# Shaping a nanobody against an Enterococcus MGA protein

A methionine on a target helix sits amid this binding site, with side chains from the nanobody's CDR loops gathered around it. The target is the M protein trans-acting positive regulator (MGA) HTH domain-containing protein of Enterococcus, possibly just one domain of it. Every structure and verdict on binding here comes from computation rather than experiment.

Target sequence: MKGGEKRFLLFKNLKKMTKEPSILEKSSERQIKLALILGMSDSDCDTLAQQLNITKKTLLSDVVFFNHTYSPIAINIDQYQITSLNIPSDQNLEDLIKQILNHSTNIQILKHIFIE

Starting nanobody: QVQLQESGGGLVQAGGSLRLSCAASGRTSMIFLTGWYRQAPGKEREFVATILVVGVTNYADSVKGRFTISRDNAKNTVYLQMNSLKPEDTAVYYCAAARLRWRLNYRGPSEMDYWGQGTQVTVSS

In silico complex, binder last:
């Protein structure tokens, strides 16, 4: 397959994906954002909801899904809504990002990050 | 490895606007965060704004509402739109970038892996 045809097909598929996003696609995008934000520093629910442009209810649902899906990696919310990411010592932030990508449909920005 | 090239600096009157550009080249797939830092004469380099590869932004309190950081993925370029400029914004502005790291403190310039050479912004009263 020639490089030009491969790139054209990829571009066509990208347009299709952006016009027909699934709920899983949006949830997966938010999972990556959560991982990157919390990987850099602890946060809080109000700040995260604002950064993600979602309600706190949606954020809490996202956290429940995240913790179920990527256990033992987990997002912790304390009684003051301070929010942190816990990654076991045998994993790292890159491992988490790869797990999210493998679980979700393609998020093209993040695929470019991990393709050399 | 990664080269960062700033452009768009210059002289502008207070209240005016400038747009800075930071073009990245080399192994840019390793960059997870890009940002702008500035250094006024006699002062330490300080955080201005950052953008994650996924579009999440952070701003210094002194520039919130006036500056906007954005990214054009197709051009590997990050922009800083600076509106309502004040004489206090006068500084050399540096583009910087970082690889993915646990607990990266984007407010600290020492945490950045790659730096541009800087571009002068001068705001006259």
């Amino acid at each position: 397959m020639k490089g030009g045809e491969k790139r054209f097909l990829l571009f066509k598929n990208l347009k299709k994906m952006t016009k027909e996003p699934s709920i899983l696609e949006k949830s997966s995008e938010r999972q990556i954002k959560l991982a990157l934000i919390l990987g850099m520093s602890d946060s809080d629910c109000d700040t995260l909801a604002q950064q993600l442009n979602i309600t706190k209810k949606t954020l809490l649902s996202d956290v429940v899904f995240f913790n179920h899906t990527y256990s033992p990696i987990a997002i912790n919310i304390d009684q003051y809504q301070i929010t942190s990411l816990n990654i076991p010592s045998d994993q790292n932030l890159e491992d988490l990002i790869k797990q999210i990508l493998n679980h979700s449909t393609n998020i093209q920005i993040l695929k470019h990050i991990f393709i050399e | 490895q990664v080269q960062l090239q700033e452009s768009g600096g210059g002289l502008v009157q207070a209240g005016g606007s400038l747009r800075l550009s930071c073009a990245a080249s080399g192994r840019t797939s390793m960059i997870f965060l890009t940002g702008w830092y500035r250094q006024a004469p006699g002062k330490e380099r300080e955080f201005v704004a950052t953008i994650l590869v996924v579009g999440v932004t952070n701003y210094a309190d002194s520039v919130k509402g006036r500056f906007t950081i954005s990214r054009d993925n197709a051009k590997n370029t990050v922009y800083l739109q600076m509106n309502s400029l004040k004489p206090e914004d006068t500084a050399v502005y540096y583009c910087a970038a970082a690889r993915l790291r646990w607990r990266l403190n984007y407010r600290g310039p020492s945490e950045m892996d790659y730096w541009g050479q800087g571009t002068q912004v001068t705001v006259s009263s």

Each trial mutates the reference, meaning the best nanobody so far, and mutations carry forward only if the variant outranks it. Numbering is sequential along each chain, not by an antibody scheme.

## Contacts across the CDR loops

Q: The binder's Leu100, in CDR3, rests against target Leu93 and Glu94. How does p.Leu100Lys fare?

A: It ranks lower, and the variant cannot be placed reliably on the target. Despite nearby Glu94, a positive charge probably serves this spot less well than nonpolar packing.

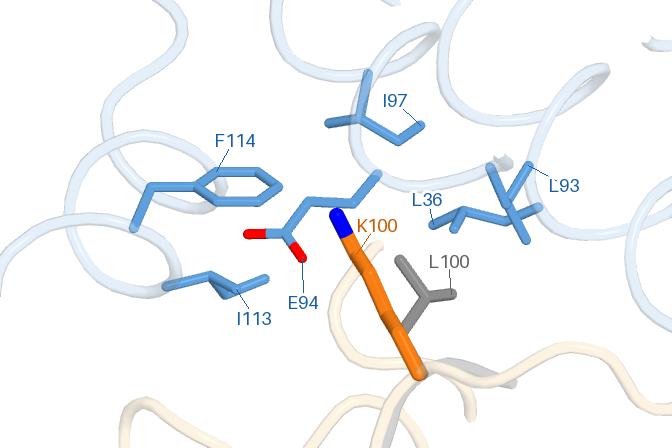
p.Leu100Lys laid onto the reference pose near target Leu93 and Glu94, with the old side chain gray, the new one orange and target residues blue. The close-ups each come from a single predicted structure, whose polar contacts are dashed; some don't hold up in repeat predictions, and the text doesn't count them.

Q: In the binder's CDR1, Phe32 only grazes target Leu36. What follows from p.Phe32Leu?

A: The variant scores below the reference. Its position is uncertain, and so faint an original contact does little to explain the drop.

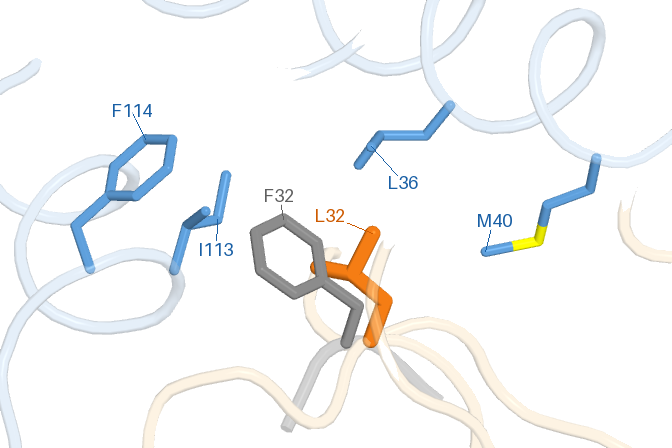
p.Phe32Leu beside target Leu36 and Met40.

Q: Binder Asn58, in CDR2, just reaches target Gln51. What does p.Asn58Tyr do?

A: It is predicted to be advantageous, and Tyr58 joins the reference. The tyrosine lies against target Met40 and hydrogen-bonds to Gln51, although binder Leu100 loses its contact with target Glu94. A ring tipped with a hydroxyl plausibly suits these neighboring nonpolar and polar partners.

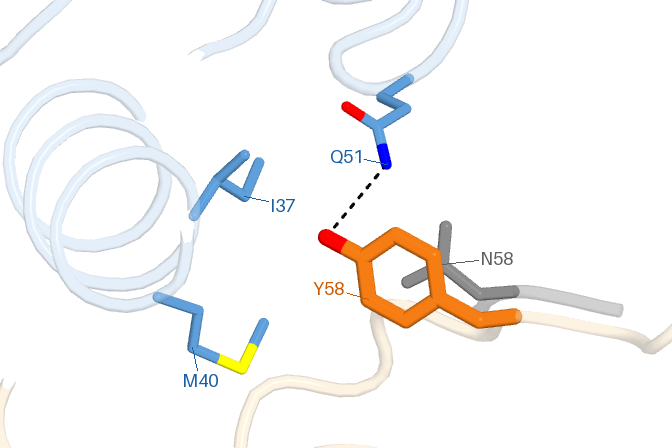
p.Asn58Tyr with target Ile37, Met40 and Gln51.

## CDR3 and the helix-facing side of CDR2

Q: The binder's Trp102, in CDR3, covers target Gly39, Leu85 and Ile87. Where does p.Trp102Ile rank?

A: It ranks far lower, with no dependable binding arrangement. Isoleucine is also hydrophobic, so the size or flat shape of tryptophan seems to matter.

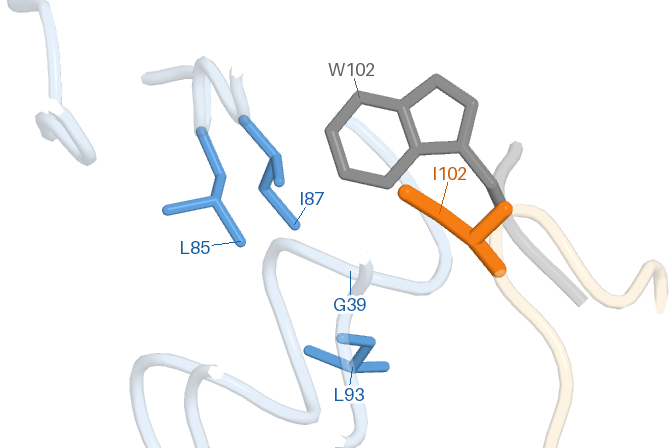
p.Trp102Ile among target Gly39, Leu85 and Ile87.

Q: Binder Val54, in CDR2, sits against target Lys33 and Leu36, while binder Trp102 meets the Gly39 patch. What happens with p.Val54Trp + p.Trp102Leu?

A: The calculation strongly disfavors the pair and settles on no clear complex. Crowding at 54, lost packing at 102 or both could be responsible; this trial cannot separate them.

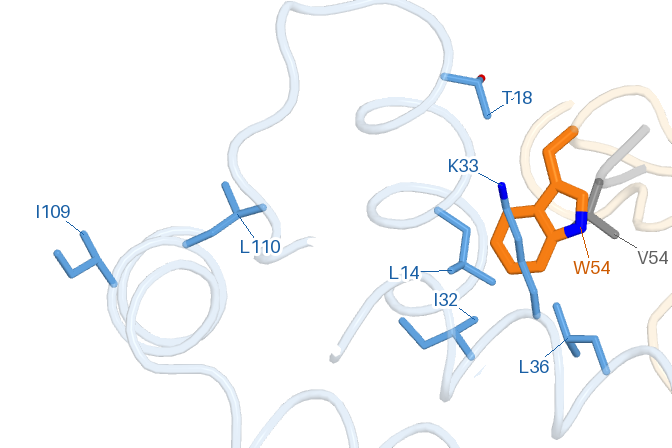
p.Val54Trp near target Ile32, Lys33 and Leu36.

Q: Gly108, in the binder's CDR3, has no lasting contact with the target. How does p.Gly108Arg compare?

A: It scores above the reference, so Arg108 is kept alongside Tyr58. The arginine finds no consistent target partner either, leaving the gain unexplained by contacts.

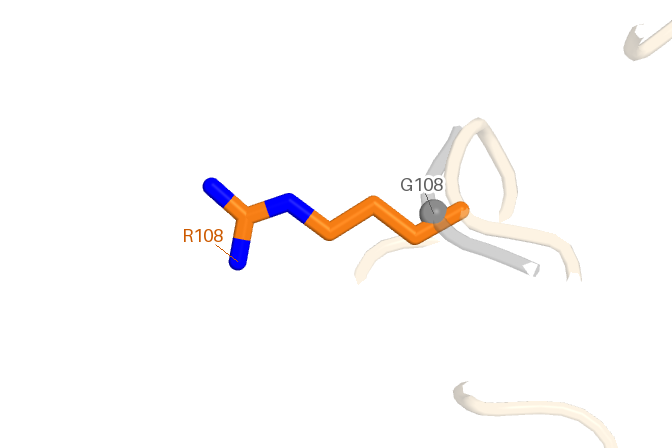
p.Gly108Arg, with no target residue near enough to draw.

Q: Binder Arg103, in CDR3, forms a salt bridge with target Asp42 and leans on Ser41. It also hydrogen-bonds to the backbone of target Leu38 and, through its own backbone, to that of Gly39. What comes of p.Arg103Tyr?

A: The mutation is predicted to be very damaging, and the binder's placement becomes unreliable. A neutral ring cannot form the salt bridge and probably fits the hydrogen-bond network poorly.

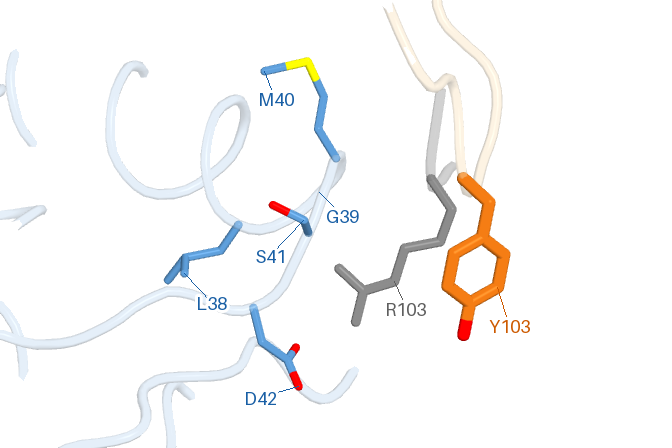
p.Arg103Tyr overlaid on the reference pose beside target Leu38 through Asp42.

Q: Binder Val54 touches target Lys33 and Leu36. What does p.Val54Trp do alone?

A: It scores far below the reference, without a trustworthy pose. This mutation is thus enough for a large drop, likely because tryptophan is too bulky so close to the helix.

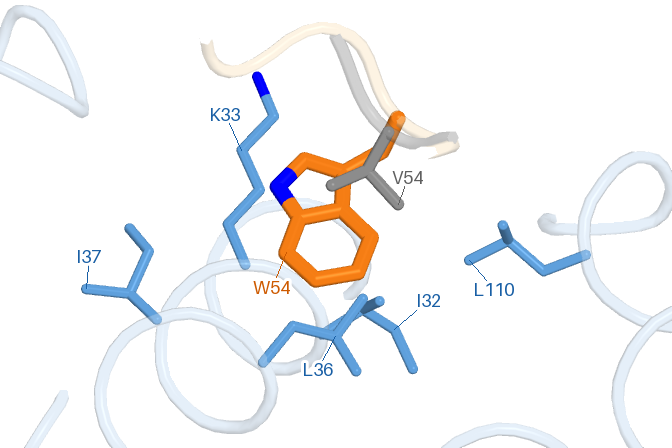
p.Val54Trp laid onto the reference pose by target Lys33, Leu36 and Ile37.

Q: Binder Arg103 engages target Asp42 and bonds backbone to backbone with Gly39. How is p.Arg103Pro judged?

A: It is heavily disfavored, and no convincing complex emerges. Proline lacks both the positive charge and a backbone NH, and its ring may also distort the loop.

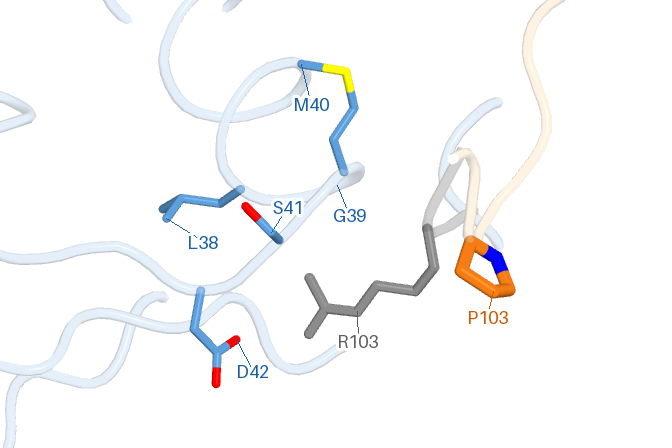
p.Arg103Pro superimposed on the reference pose near target Leu38, Gly39 and Asp42.

Q: Binder Trp102 lies across target Gly39, Leu85 and Ile87. What is the effect of p.Trp102Pro?

A: The design ranks much lower, with its docking unresolved. Proline presumably cannot span the surface that tryptophan covers, and it restricts the backbone too.

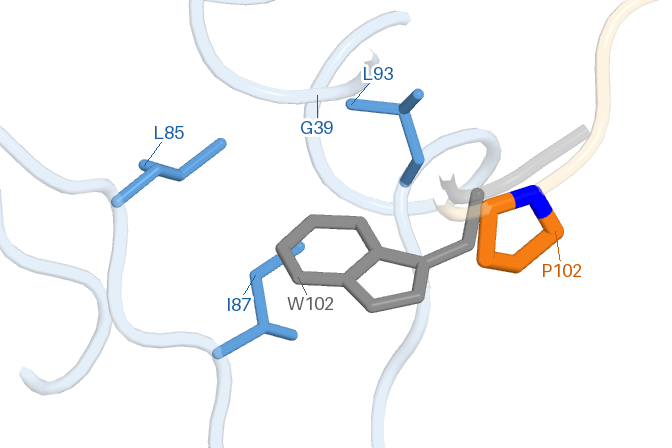
p.Trp102Pro on the reference pose with target Gly39, Leu85 and Ile87.

Q: Binder Val54 contacts target Lys33 and Leu36, and binder Arg103 holds target Leu38, Gly39, Ser41 and Asp42. How does p.Val54Ala + p.Arg103Ser perform?

A: Together they score far below the reference and yield no reliable pose. Losing arginine's network would fit the other results at 103, but the smaller alanine may contribute as well.

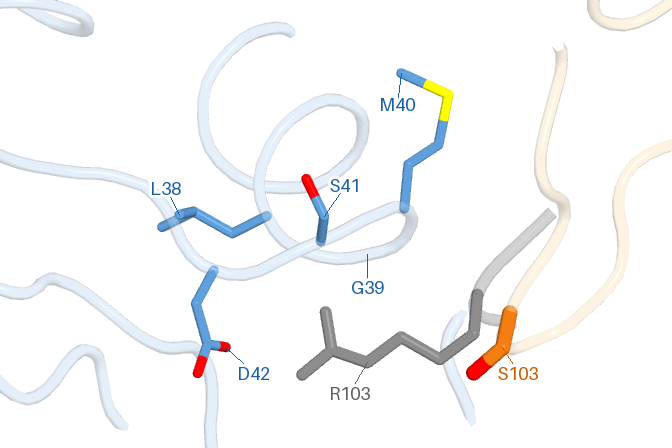
p.Arg103Ser placed on the reference pose alongside target Leu38 through Asp42.

Q: Binder Trp102 spans target Gly39, Leu85 and Ile87. Where does p.Trp102Leu stand by itself?

A: The calculation strongly disfavors it. Leucine keeps only the Gly39 contact, while binder Arg103 loses its hydrogen bond to target Leu38 and its packing against Ser41. Tryptophan may therefore both cover the patch and position its neighbor.

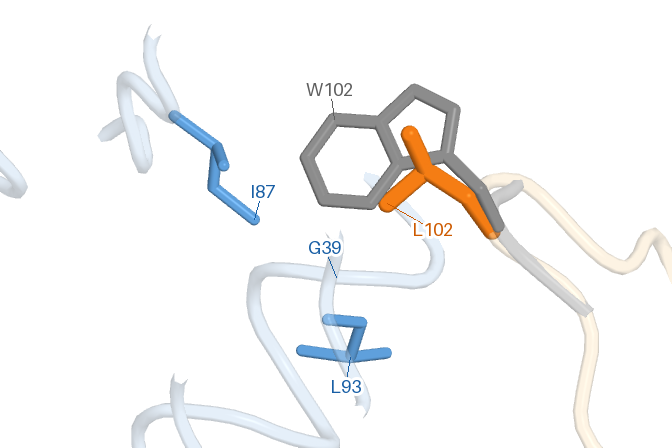
p.Trp102Leu near target Gly39, Ile87 and Leu93, with the reference binder laid onto the new pose.

## Around target Met40 and Gly39

Q: In the current reference, binder Phe32 rests on target Leu36 and Met40, and binder Val56, in CDR2, on target Lys33 and Ile37. What results from p.Phe32Leu + p.Val56Ile?

A: The pair ranks higher, and both mutations enter the reference. Each position retains its partners, and Ile56 also reaches target Gln51, while binder Tyr106 loses its packing against Met40. Isoleucine's extra carbon may help, but neither mutation can take the credit: Leu32 ranks lower alone, yet that comparison lacks Tyr58 and Arg108.

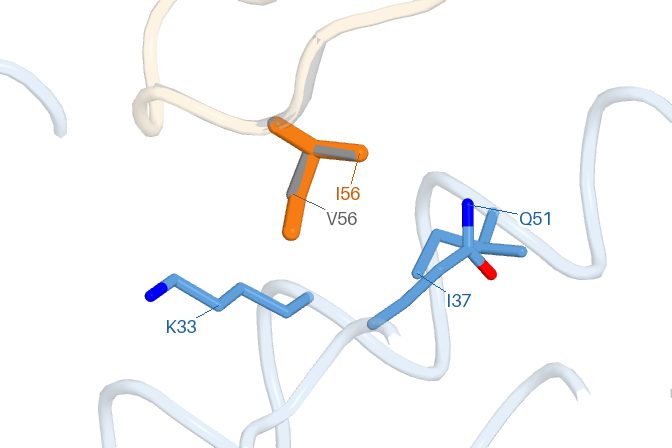
p.Val56Ile with target Lys33, Ile37 and Gln51, the earlier binder overlaid on the new pose.

Q: Binder Leu104, in CDR3, now only brushes target Met40. How does p.Leu104Tyr turn out?

A: It scores below the reference. Tyrosine presses against Met40 and gains a hydrogen bond between their backbones, so the contacts do not account for the decline.

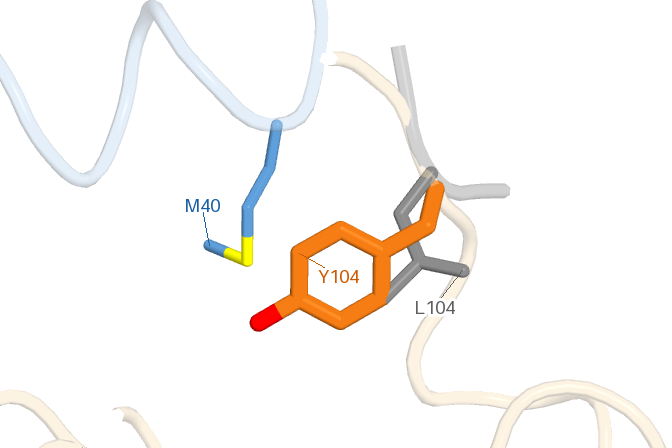
p.Leu104Tyr next to target Met40.

Q: Binder Arg99, in CDR3, lies near the like-charged target Arg7, and binder Trp102 covers target Gly39, Leu85 and Ile87. What about p.Arg99Asp + p.Trp102His?

A: This combination is predicted to be highly damaging. Asp99 finds no stable partner, His102 merely skims Gly39 and Ile87, and binder Arg103 loses its packing against target Ser41. Lost tryptophan packing would match the other trials at 102, although neither mutation is isolated here.

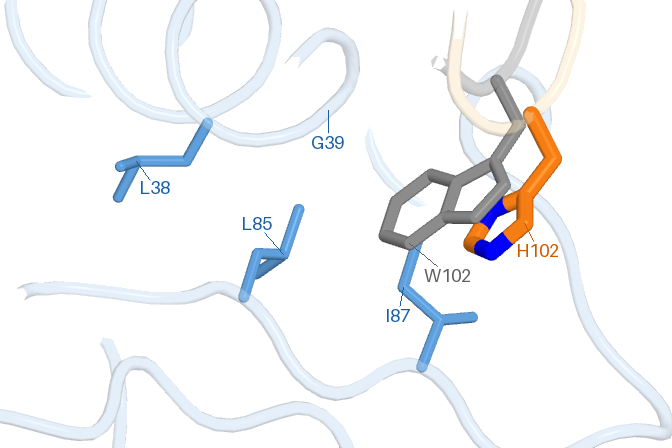
p.Trp102His among target Leu38, Gly39, Leu85 and Ile87.

## The whole interface

The best design carries p.Phe32Leu + p.Val56Ile + p.Asn58Tyr + p.Gly108Arg. It ranks far above the start, and its interface is confidently predicted.

Final sequence: QVQLQESGGGLVQAGGSLRLSCAASGRTSMILLTGWYRQAPGKEREFVATILVVGITYYADSVKGRFTISRDNAKNTVYLQMNSLKPEDTAVYYCAAARLRWRLNYRRPSEMDYWGQGTQVTVSS

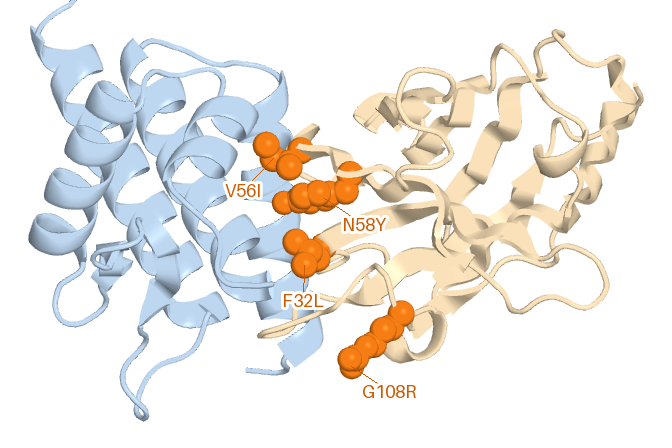
The final complex, with the target pale blue, the binder pale orange and side chains that differ from the start as orange spheres.

The predictions favor a binder anchored by CDR3, with the broad ring of Trp102 over target Gly39, Leu85 and Ile87, and Arg103 pairing with target Asp42 and the nearby backbone. Nonpolar Leu100 supports them against target Leu93.

In CDR2, they favor compact Val54 and branched Ile56 along the helix bearing target Lys33, with Tyr58 bridging target Met40 and Gln51. Binder Leu32 is favored only as tested with Ile56, and Arg108 is favored without an evident partner.

The calculations argue against replacing binder Trp102 or Arg103, and against tryptophan at 54, lysine at 100 or tyrosine at 104.